# Nanobody substitutions at the surface of CutA

The surface covered by this nanobody spanned two helices, several strands and the neighboring loops of the divalent-cation tolerance protein CutA, from an unclassified Nitrospira. It presented a mixture of leucines, aromatic rings, serines and glutamates.

Target sequence: MDVDQGVRVVLVTASSQEEALLIGRCVVQKKLAACVTVVPNVTSIFQWEGTVCEEREWLLVMKSHADVYDALESEVQALHSYEVPEIIALSVMTGLSEYLAWVKAGTHGPD

Starting nanobody: EVQLVESGGRLVRTGGSLRLSCAASGRTFRIKIMGWFRQAPGKEREVVAAIGWNSGSTWHADFVKGRFTISRDNAKNTVYLQMNSLKPEDTAVYYCAAFVLSDQFRSSKDYWGQGTQVTVSS

Predicted structure:
């Protein structure tokens, strides 16, 4: 049975590369995420006002920790141009222990 | 629509100071974030600093931290970049950008100024 070490993968989508990079750089600089991977040119397909919409977006895959999640969510929401941005967190059941430790060490929030 | 006009770029000596201004006009009530970006010849555009329009929260790139400060005057719809301890590597065209809340779900618009040249001489 794996014990939750508090590491979180946080998924965020953004409407442009500049916004995605700003968000990623900000949260890493503030130690709210240890790493952010930006995946360009994803397609989001969703229902809106009775129509199936398709939008090009940038996916941010953040590696963060439960200890700072609320602060991370607040910072992303403050920087995001969407009124209601996609921000969802996933628990990590297991991983390379040195990597998980590195994530925890890098997520203390601003000094 | 939002229009952005930068001003204040000029030639300065190494170690000097300069303040850039970016005046926003149009539908400014929809602006969520303002930022300063720069582009040197042959380089990709990079973010220098950003500020939340309503919150006032700021972010500065590590390469300017301690030297540059973004600020705002919401009464004048203006954002500033105070640049101190300037170095030759700060030479670039500086652009103001606004990230604006869209009327459409999961959509936004970016607005950009024309840019202002900053040149730092030895």
């Amino acid at each position: 049975m794996d014990v939750d070490q508090g590491v979180r993968v946080v998924l965020v989508t953004a409407s442009s590369q500049e916004e995605a990079l700003l968000i990623g750089r900000c949260v890493v600089q503030k130690k709210l995420a240890a790493c952010v991977t930006v995946v360009p040119n994803v397609t989001s397909i969703f229902q809106w006002e009775g129509t199936v919409c398709e939008e090009r977006e940038w996916l941010l895959v953040m590696k963060s920790h439960a200890d700072v999640y609320d602060a991370l969510e607040s910072e992303v929401q403050a920087l995001h141009s969407y009124e209601v941005p996609e921000i969802i967190a996933l628990s990590v059941m297991t991983g390379l222990s040195e990597y998980l430790a590195w994530v925890k060490a890098g997520t203390h929030g601003p000094d | 629509e939002v229009q952005l006009v930068e001003s204040g770029g000029r030639l300065v000596r190494t170690g000097g100071s300069l303040r850039l201004s970016c005046a926003a006009s149009g539908r400014t009530f929809r602006i969520k974030i303002m930022g300063w970006f720069r582009q040197a010849p042959g380089k990709e555009r990079e973010v220098v600093a950003a500020i939340g329009w309503n919150s006032g929260s700021t972010w500065h790139a590590d390469f300017v931290k301690g030297r540059f400060t973004i600020s705002r005057d919401n009464a004048k719809n203006t954002v500033y970049l105070q640049m101190n301890s300037l170095k030759p590597e700060d030479t670039a065209v500086y652009y103001c950008a606004a990230f604006v809340l869209s009327d459409q779900f999961r959509s936004s618009k970016d607005y950009w100024g024309q840019g202002t040249q900053v040149t730092v001489s030895s």

All structures and effects on binding described here were computed, not measured. Residues are numbered sequentially along each chain, without an antibody numbering scheme, and every substitution was in the binder.

## Mutant 1: Phe99→Tyr

Phe99 in CDR3 became tyrosine. Its original contacts were unknown, because the starting design could not be placed reliably on CutA. Predicted binding was weaker, and the start remained the running best. The mutant's placement was also uncertain, leaving the cost of the added hydroxyl unexplained.

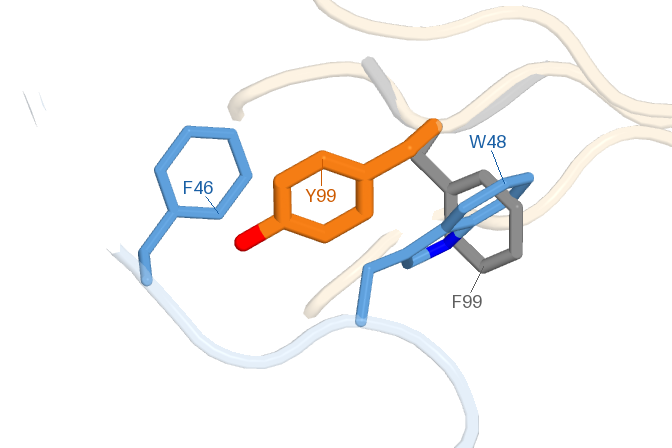
Phe99→Tyr, with the old binder laid onto the new pose, the old side chain gray, the new one orange, and target Phe46 and Trp48 blue. Here and below, any dashes link polar atoms that lie close in one sampled model; the description keeps to bonds found in a majority of the models.

## Mutant 2: Ser107→Ala

Alanine removed the hydroxyl from Ser107, a CDR3 residue with no assignable partners. Predicted binding was about the same, and serine was kept. No dependable pose emerged to show the surroundings of either side chain.

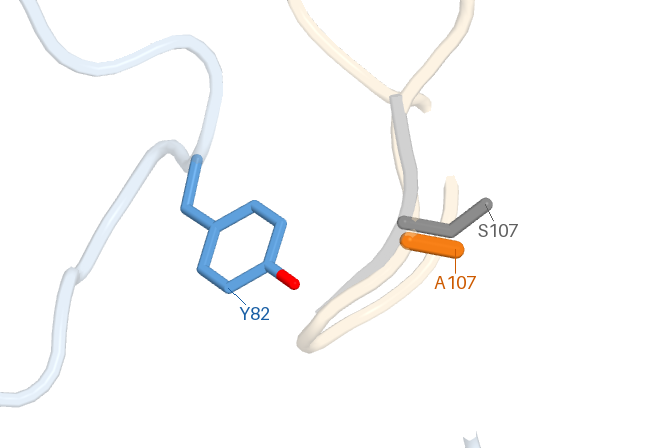
Ser107→Ala, shown with target Tyr82.

## Mutant 3: Lys32→Leu

In CDR1, Lys32, whose contacts were likewise undefined, gave way to leucine. The substitution was predicted to destabilize the complex and was dropped. Losing a charged hydrogen-bond donor may have mattered, but neither model was reliable enough to show this.

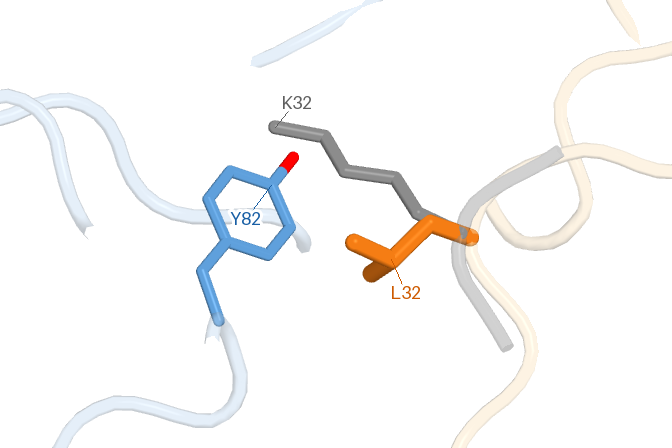
Lys32→Leu with target Tyr82, the old binder overlaid on the new pose.

## Mutant 4: Trp59→Arg

Arginine replaced Trp59 in CDR2, another residue without known partners. Predicted binding weakened, so tryptophan stayed. A broad ring had been traded for a flexible cation, but the unresolved pose offered no structural explanation.

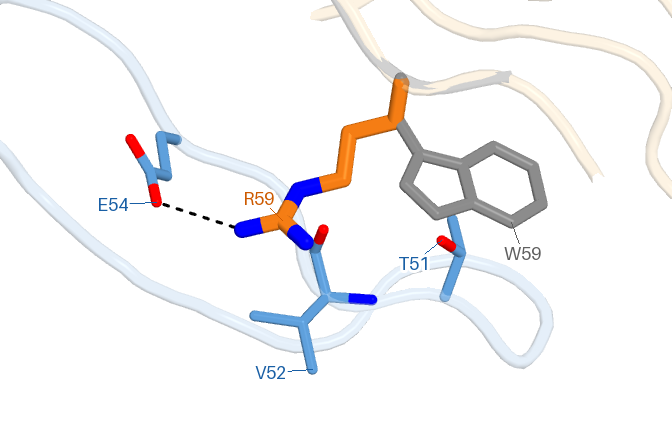
Trp59→Arg with target Thr51, Val52 and Glu54, the old binder overlaid on the new pose.

## Mutant 5: Ser108→Gly

Ser108 in CDR3, its contacts also undetermined, was reduced to glycine. Predicted binding was stronger, and this mutant became the running best.

The nanobody now took a well-defined position, with Gly108 just grazing target Ser15, Ser81 and Tyr82. Glycine may have let the loop sit closer to the target or adopt a backbone shape less accessible to serine.

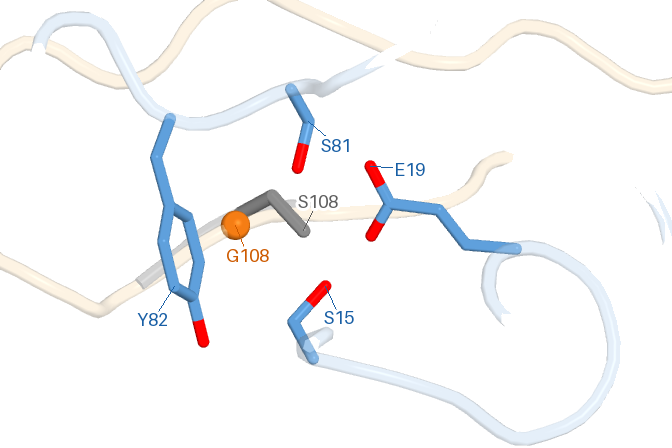
Ser108→Gly among target Ser15, Glu19, Ser81 and Tyr82.

## Mutant 6: Phe99→Tyr, Arg106→Val, Asp110→Leu

Tyrosine, valine and leucine entered CDR3 together. Phe99 had rested against target Glu18, Glu19 and Leu22. Arg106 had formed salt bridges with target Glu57 and Glu86, hydrogen-bonded to Thr13 and Ser44, and lain against Phe46 and Tyr82. Asp110 had hydrogen-bonded to target Ser16, near the like-charged Glu18.

Predicted binding was far weaker, and the set was discarded. The pose became uncertain again. Removing so many polar contacts was a plausible cause, though no single substitution could be blamed.

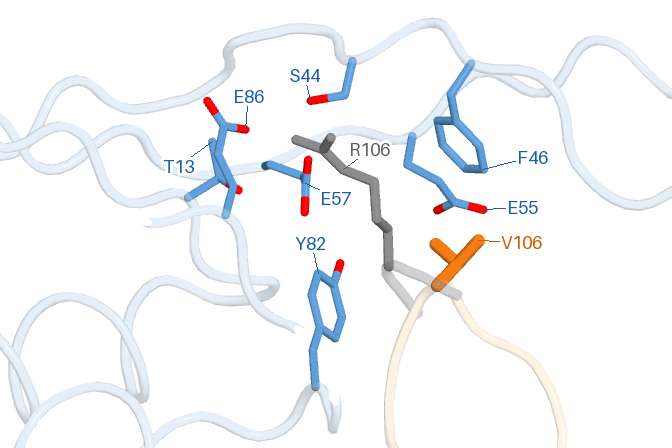
Arg106→Val, with target residues including Phe46, Glu57, Tyr82 and Glu86.

## Mutant 7: Gly108→Glu

Glutamate replaced Gly108, which had lightly brushed target Ser15, Ser81 and Tyr82. This was predicted to destabilize the complex greatly, so glycine remained. The mutant had no reliable placement. A long acidic side chain probably lacked room and may also have been repelled by target Glu19.

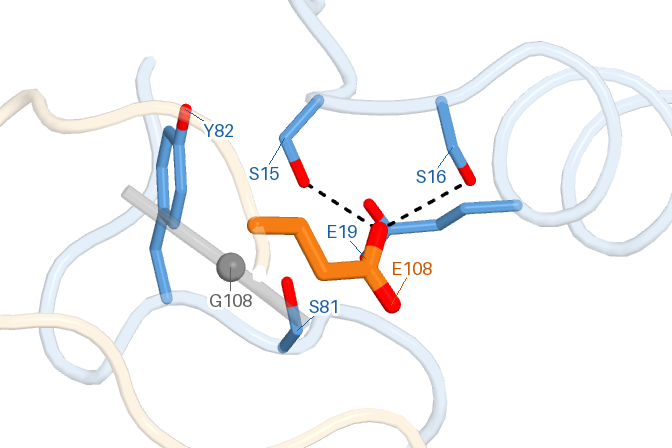
Gly108→Glu with target Ser15, Ser16, Glu19, Ser81 and Tyr82.

## Mutant 8: Phe105→Pro, Gly108→Ser

Proline replaced Phe105, which had leaned on target Phe46 and Trp48, while the barely engaged Gly108 reverted to serine. Predicted binding hardly moved, and the running best was unchanged.

Pro105 met the same rings, and Ser108 hydrogen-bonded to target Ser15 and Ser81. Binder Ser57 gained a hydrogen bond to target Glu75, but binder Lys32 lost its bonds to the target backbone. Since glycine had outperformed serine earlier, a benefit from proline may have offset a cost from serine.

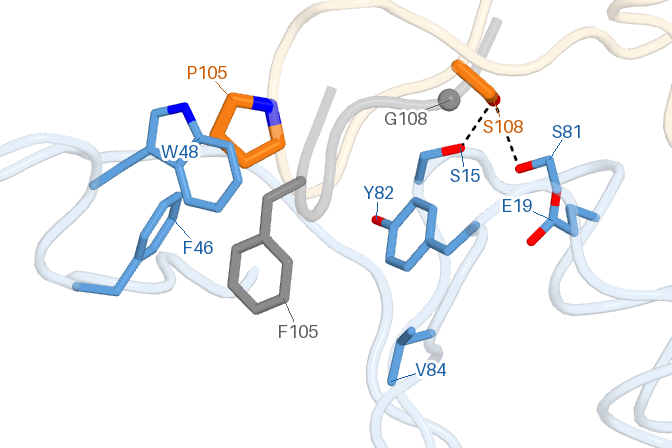
Phe105→Pro and Gly108→Ser, with target residues including Ser15, Phe46, Trp48 and Ser81.

## Mutant 9: Lys32→His, Phe99→Met

Lys32 became histidine and Phe99 became methionine. The lysine had hydrogen-bonded to the backbone of target Gln77 and His80 and touched Ala78, while the phenylalanine had covered target Glu18, Glu19 and Leu22.

The pair gave much weaker predicted binding and was not kept. New contacts could not be assigned. Histidine may have lacked lysine's reach, or methionine the flat face of a ring, but the two effects were not separated.

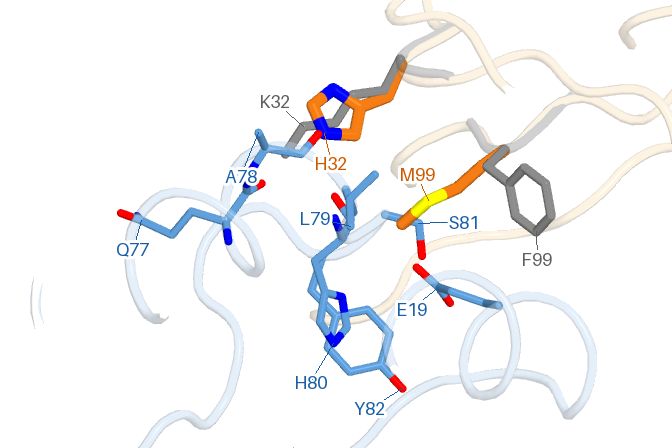
Lys32→His and Phe99→Met laid onto the earlier design's pose, with target Glu19 and Gln77 through Tyr82.

## Mutant 10: Arg106→Phe

Phenylalanine took the place of Arg106, which had joined target Glu57 and Glu86 through salt bridges and Thr13 and Ser44 through hydrogen bonds. Predicted binding fell sharply, and arginine was retained. The mutant's pose was unreliable, but a nonpolar ring could supply none of those bonds, which likely explained the loss.

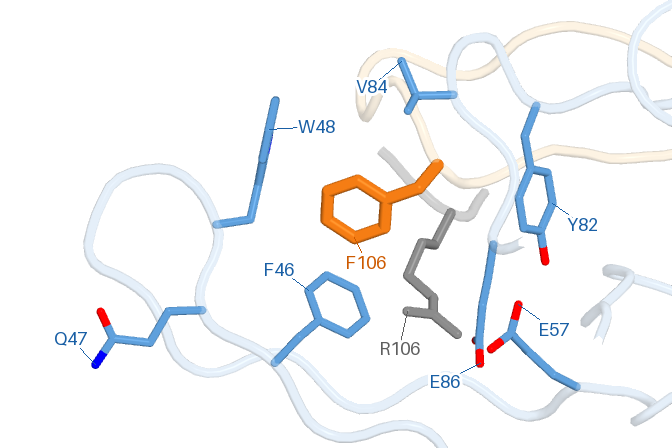
Arg106→Phe, with target residues including Phe46, Trp48, Glu57 and Glu86.

## Mutant 11: Ile33→Val, Gly52→Val, Phe105→Pro

Valines replaced Ile33 in CDR1 and Gly52 in CDR2, and proline replaced Phe105. Ile33 had touched target Leu79, Gly52 had lacked a steady partner, and Phe105 had contacted target Phe46 and Trp48. Together, the substitutions were predicted to stabilize the complex greatly, and all three entered the running best.

Val33 and Pro105 kept their predecessors' partners, while Val52 reached target Ala78. Binder Arg106 settled against target Ser44 and Glu55, giving up its hydrogen bond to Ser44. Val52 may have filled a gap and proline may have stiffened CDR3, although the credit belonged only to the set.

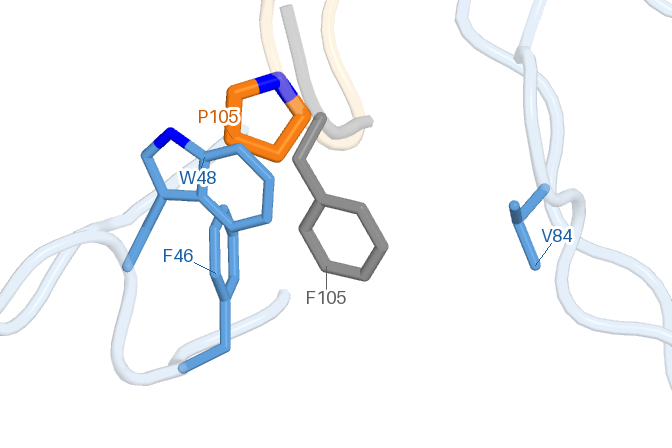
Phe105→Pro with target Phe46, Trp48 and Val84.

## Mutant 12: Arg106→Tyr

Tyrosine replaced Arg106, which had bridged target Glu57 and Glu86, hydrogen-bonded to Thr13, and nestled among Ser44, Phe46, Glu55 and Tyr82. Predicted binding was weaker than for the running best, which stood.

Tyr106 lay against target Trp48 and Val84 instead. Contacts appeared elsewhere, including a salt bridge from binder Arg45 to target Glu18, but apparently did not repay the lost polar network.

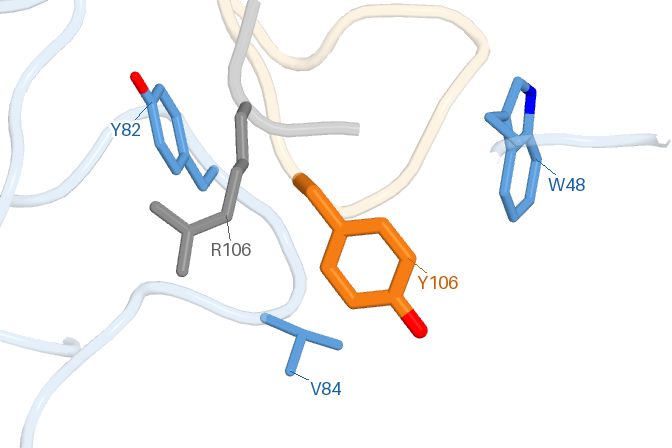
Arg106→Tyr with target Trp48, Tyr82 and Val84, the old binder overlaid on the new pose.

## Mutant 13: Phe99→Arg

Phe99, then resting on target Glu18 and Glu19, was changed to arginine. Far weaker predicted binding ruled the mutant out.

Arg99 did form a salt bridge with target Glu19 and a hydrogen bond to Ser16, but binder Asp110 lost its own bond to that serine. Even beside acidic residues, the fit of the phenyl ring seemed to matter more than a complementary charge.

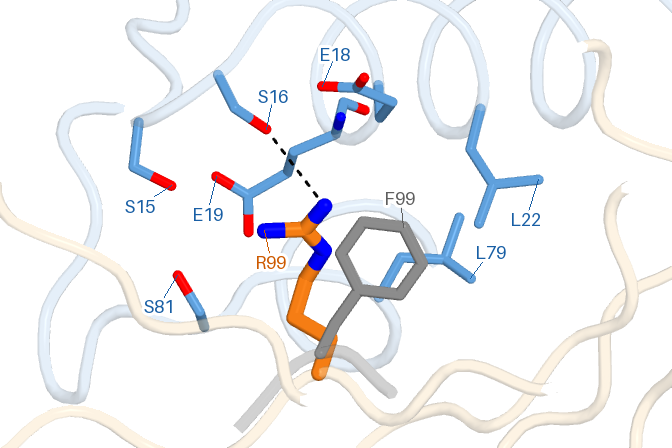
Phe99→Arg, with target residues including Ser16, Glu18, Glu19 and Leu22.

## Mutant 14: Trp59→Thr, Gly108→Gln

Threonine replaced Trp59 and glutamine replaced Gly108. The tryptophan had spread across target Leu22, Arg25, Cys26 and Gln29, hydrogen-bonding to the last, while the glycine had skimmed target Ser15, Ser81 and Tyr82. The pair was predicted to destabilize the complex severely and was rejected.

Thr59 kept the hydrogen bond but packed only against target Cys26, and Gln108 made marginal contact with target Ser15 and Ser16. Reduced coverage of the helix, the loss of glycine's flexibility, or both could have been responsible.

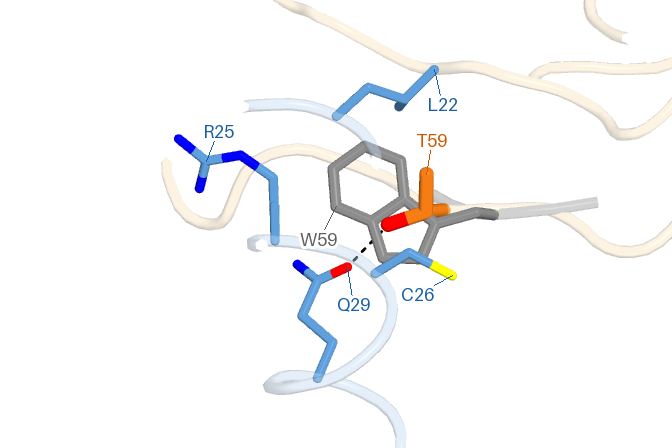
Trp59→Thr with target Leu22, Arg25, Cys26 and Gln29.

## Mutant 15: Arg106→Val

Arg106, the salt-bridge partner of target Glu57 and Glu86, was shortened to valine, this time alone. Predicted binding weakened, and the running best stayed. Val106 touched only target Phe46. As with tyrosine, binder Arg45 paired with target Glu18, yet this seemingly could not replace the long cation at position 106.

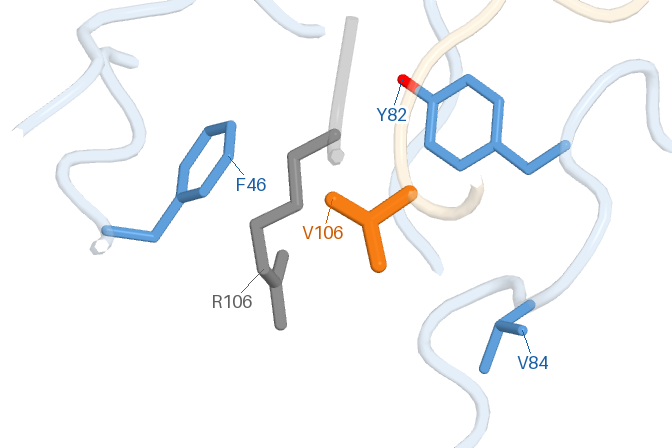
Arg106→Val with target Phe46, Tyr82 and Val84, the old binder overlaid on the new pose.

## Mutant 16: Phe29→Ser, Leu101→Ser

Serines replaced Phe29 in CDR1, which had made no lasting target contact, and Leu101 in CDR3, which had lain against target Glu83. Predicted binding was stronger, and both were carried forward.

Ser29 still had no steady partner, whereas Ser101 added a hydrogen bond to target Glu83. Binder Lys32 shifted a hydrogen bond from the backbone of target Gln77 to that of Tyr82, and binder Asp62 replaced Trp59 in bonding to target Gln29. A hydroxyl plausibly suited the glutamate better than leucine had, though neither serine was tested alone.

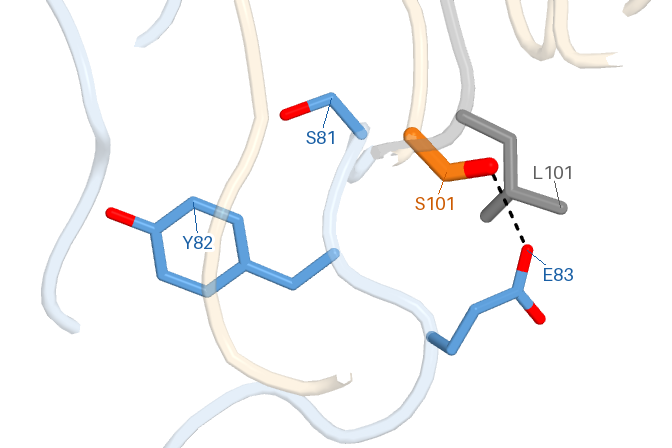
Leu101→Ser with target Ser81, Tyr82 and Glu83.

## The accumulated substitutions

Mutant 16 was the best design overall, with far stronger predicted binding than the start. It carried Phe29→Ser, Ile33→Val, Gly52→Val, Leu101→Ser, Phe105→Pro and Ser108→Gly.

Final nanobody: EVQLVESGGRLVRTGGSLRLSCAASGRTSRIKVMGWFRQAPGKEREVVAAIVWNSGSTWHADFVKGRFTISRDNAKNTVYLQMNSLKPEDTAVYYCAAFVSSDQPRSGKDYWGQGTQVTVSS

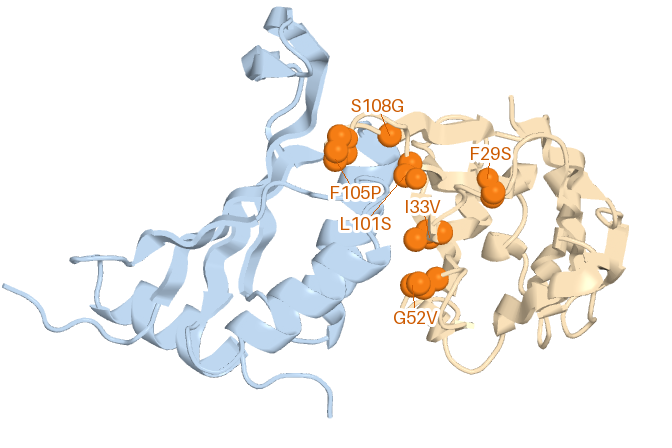
The final complex, with the target pale blue, the binder pale orange and side chains that differ from the start as orange spheres.

## What CutA wants from a binder

Along the target helix running through Glu18, Leu22 and Gln29, the predictions favored broad aromatic side chains: phenylalanine at binder position 99 and tryptophan at 59. They also favored long cations at two sites, with Arg106 reaching target Glu57 and Lys32 bonding to the target backbone around His80. Glycine was preferred at binder position 108.

Other preferences rested only on combined substitutions. These were valines at 33 and 52 against target Leu79 and Ala78, proline at 105 against target Trp48, and serine at 101 beside target Glu83.

The predictions argued against long side chains at 108, aromatic or small nonpolar replacements for Arg106, and leucine at 32. They also disfavored arginine at 59 and either tyrosine or arginine at 99, where even a new salt bridge did not make up for losing phenylalanine.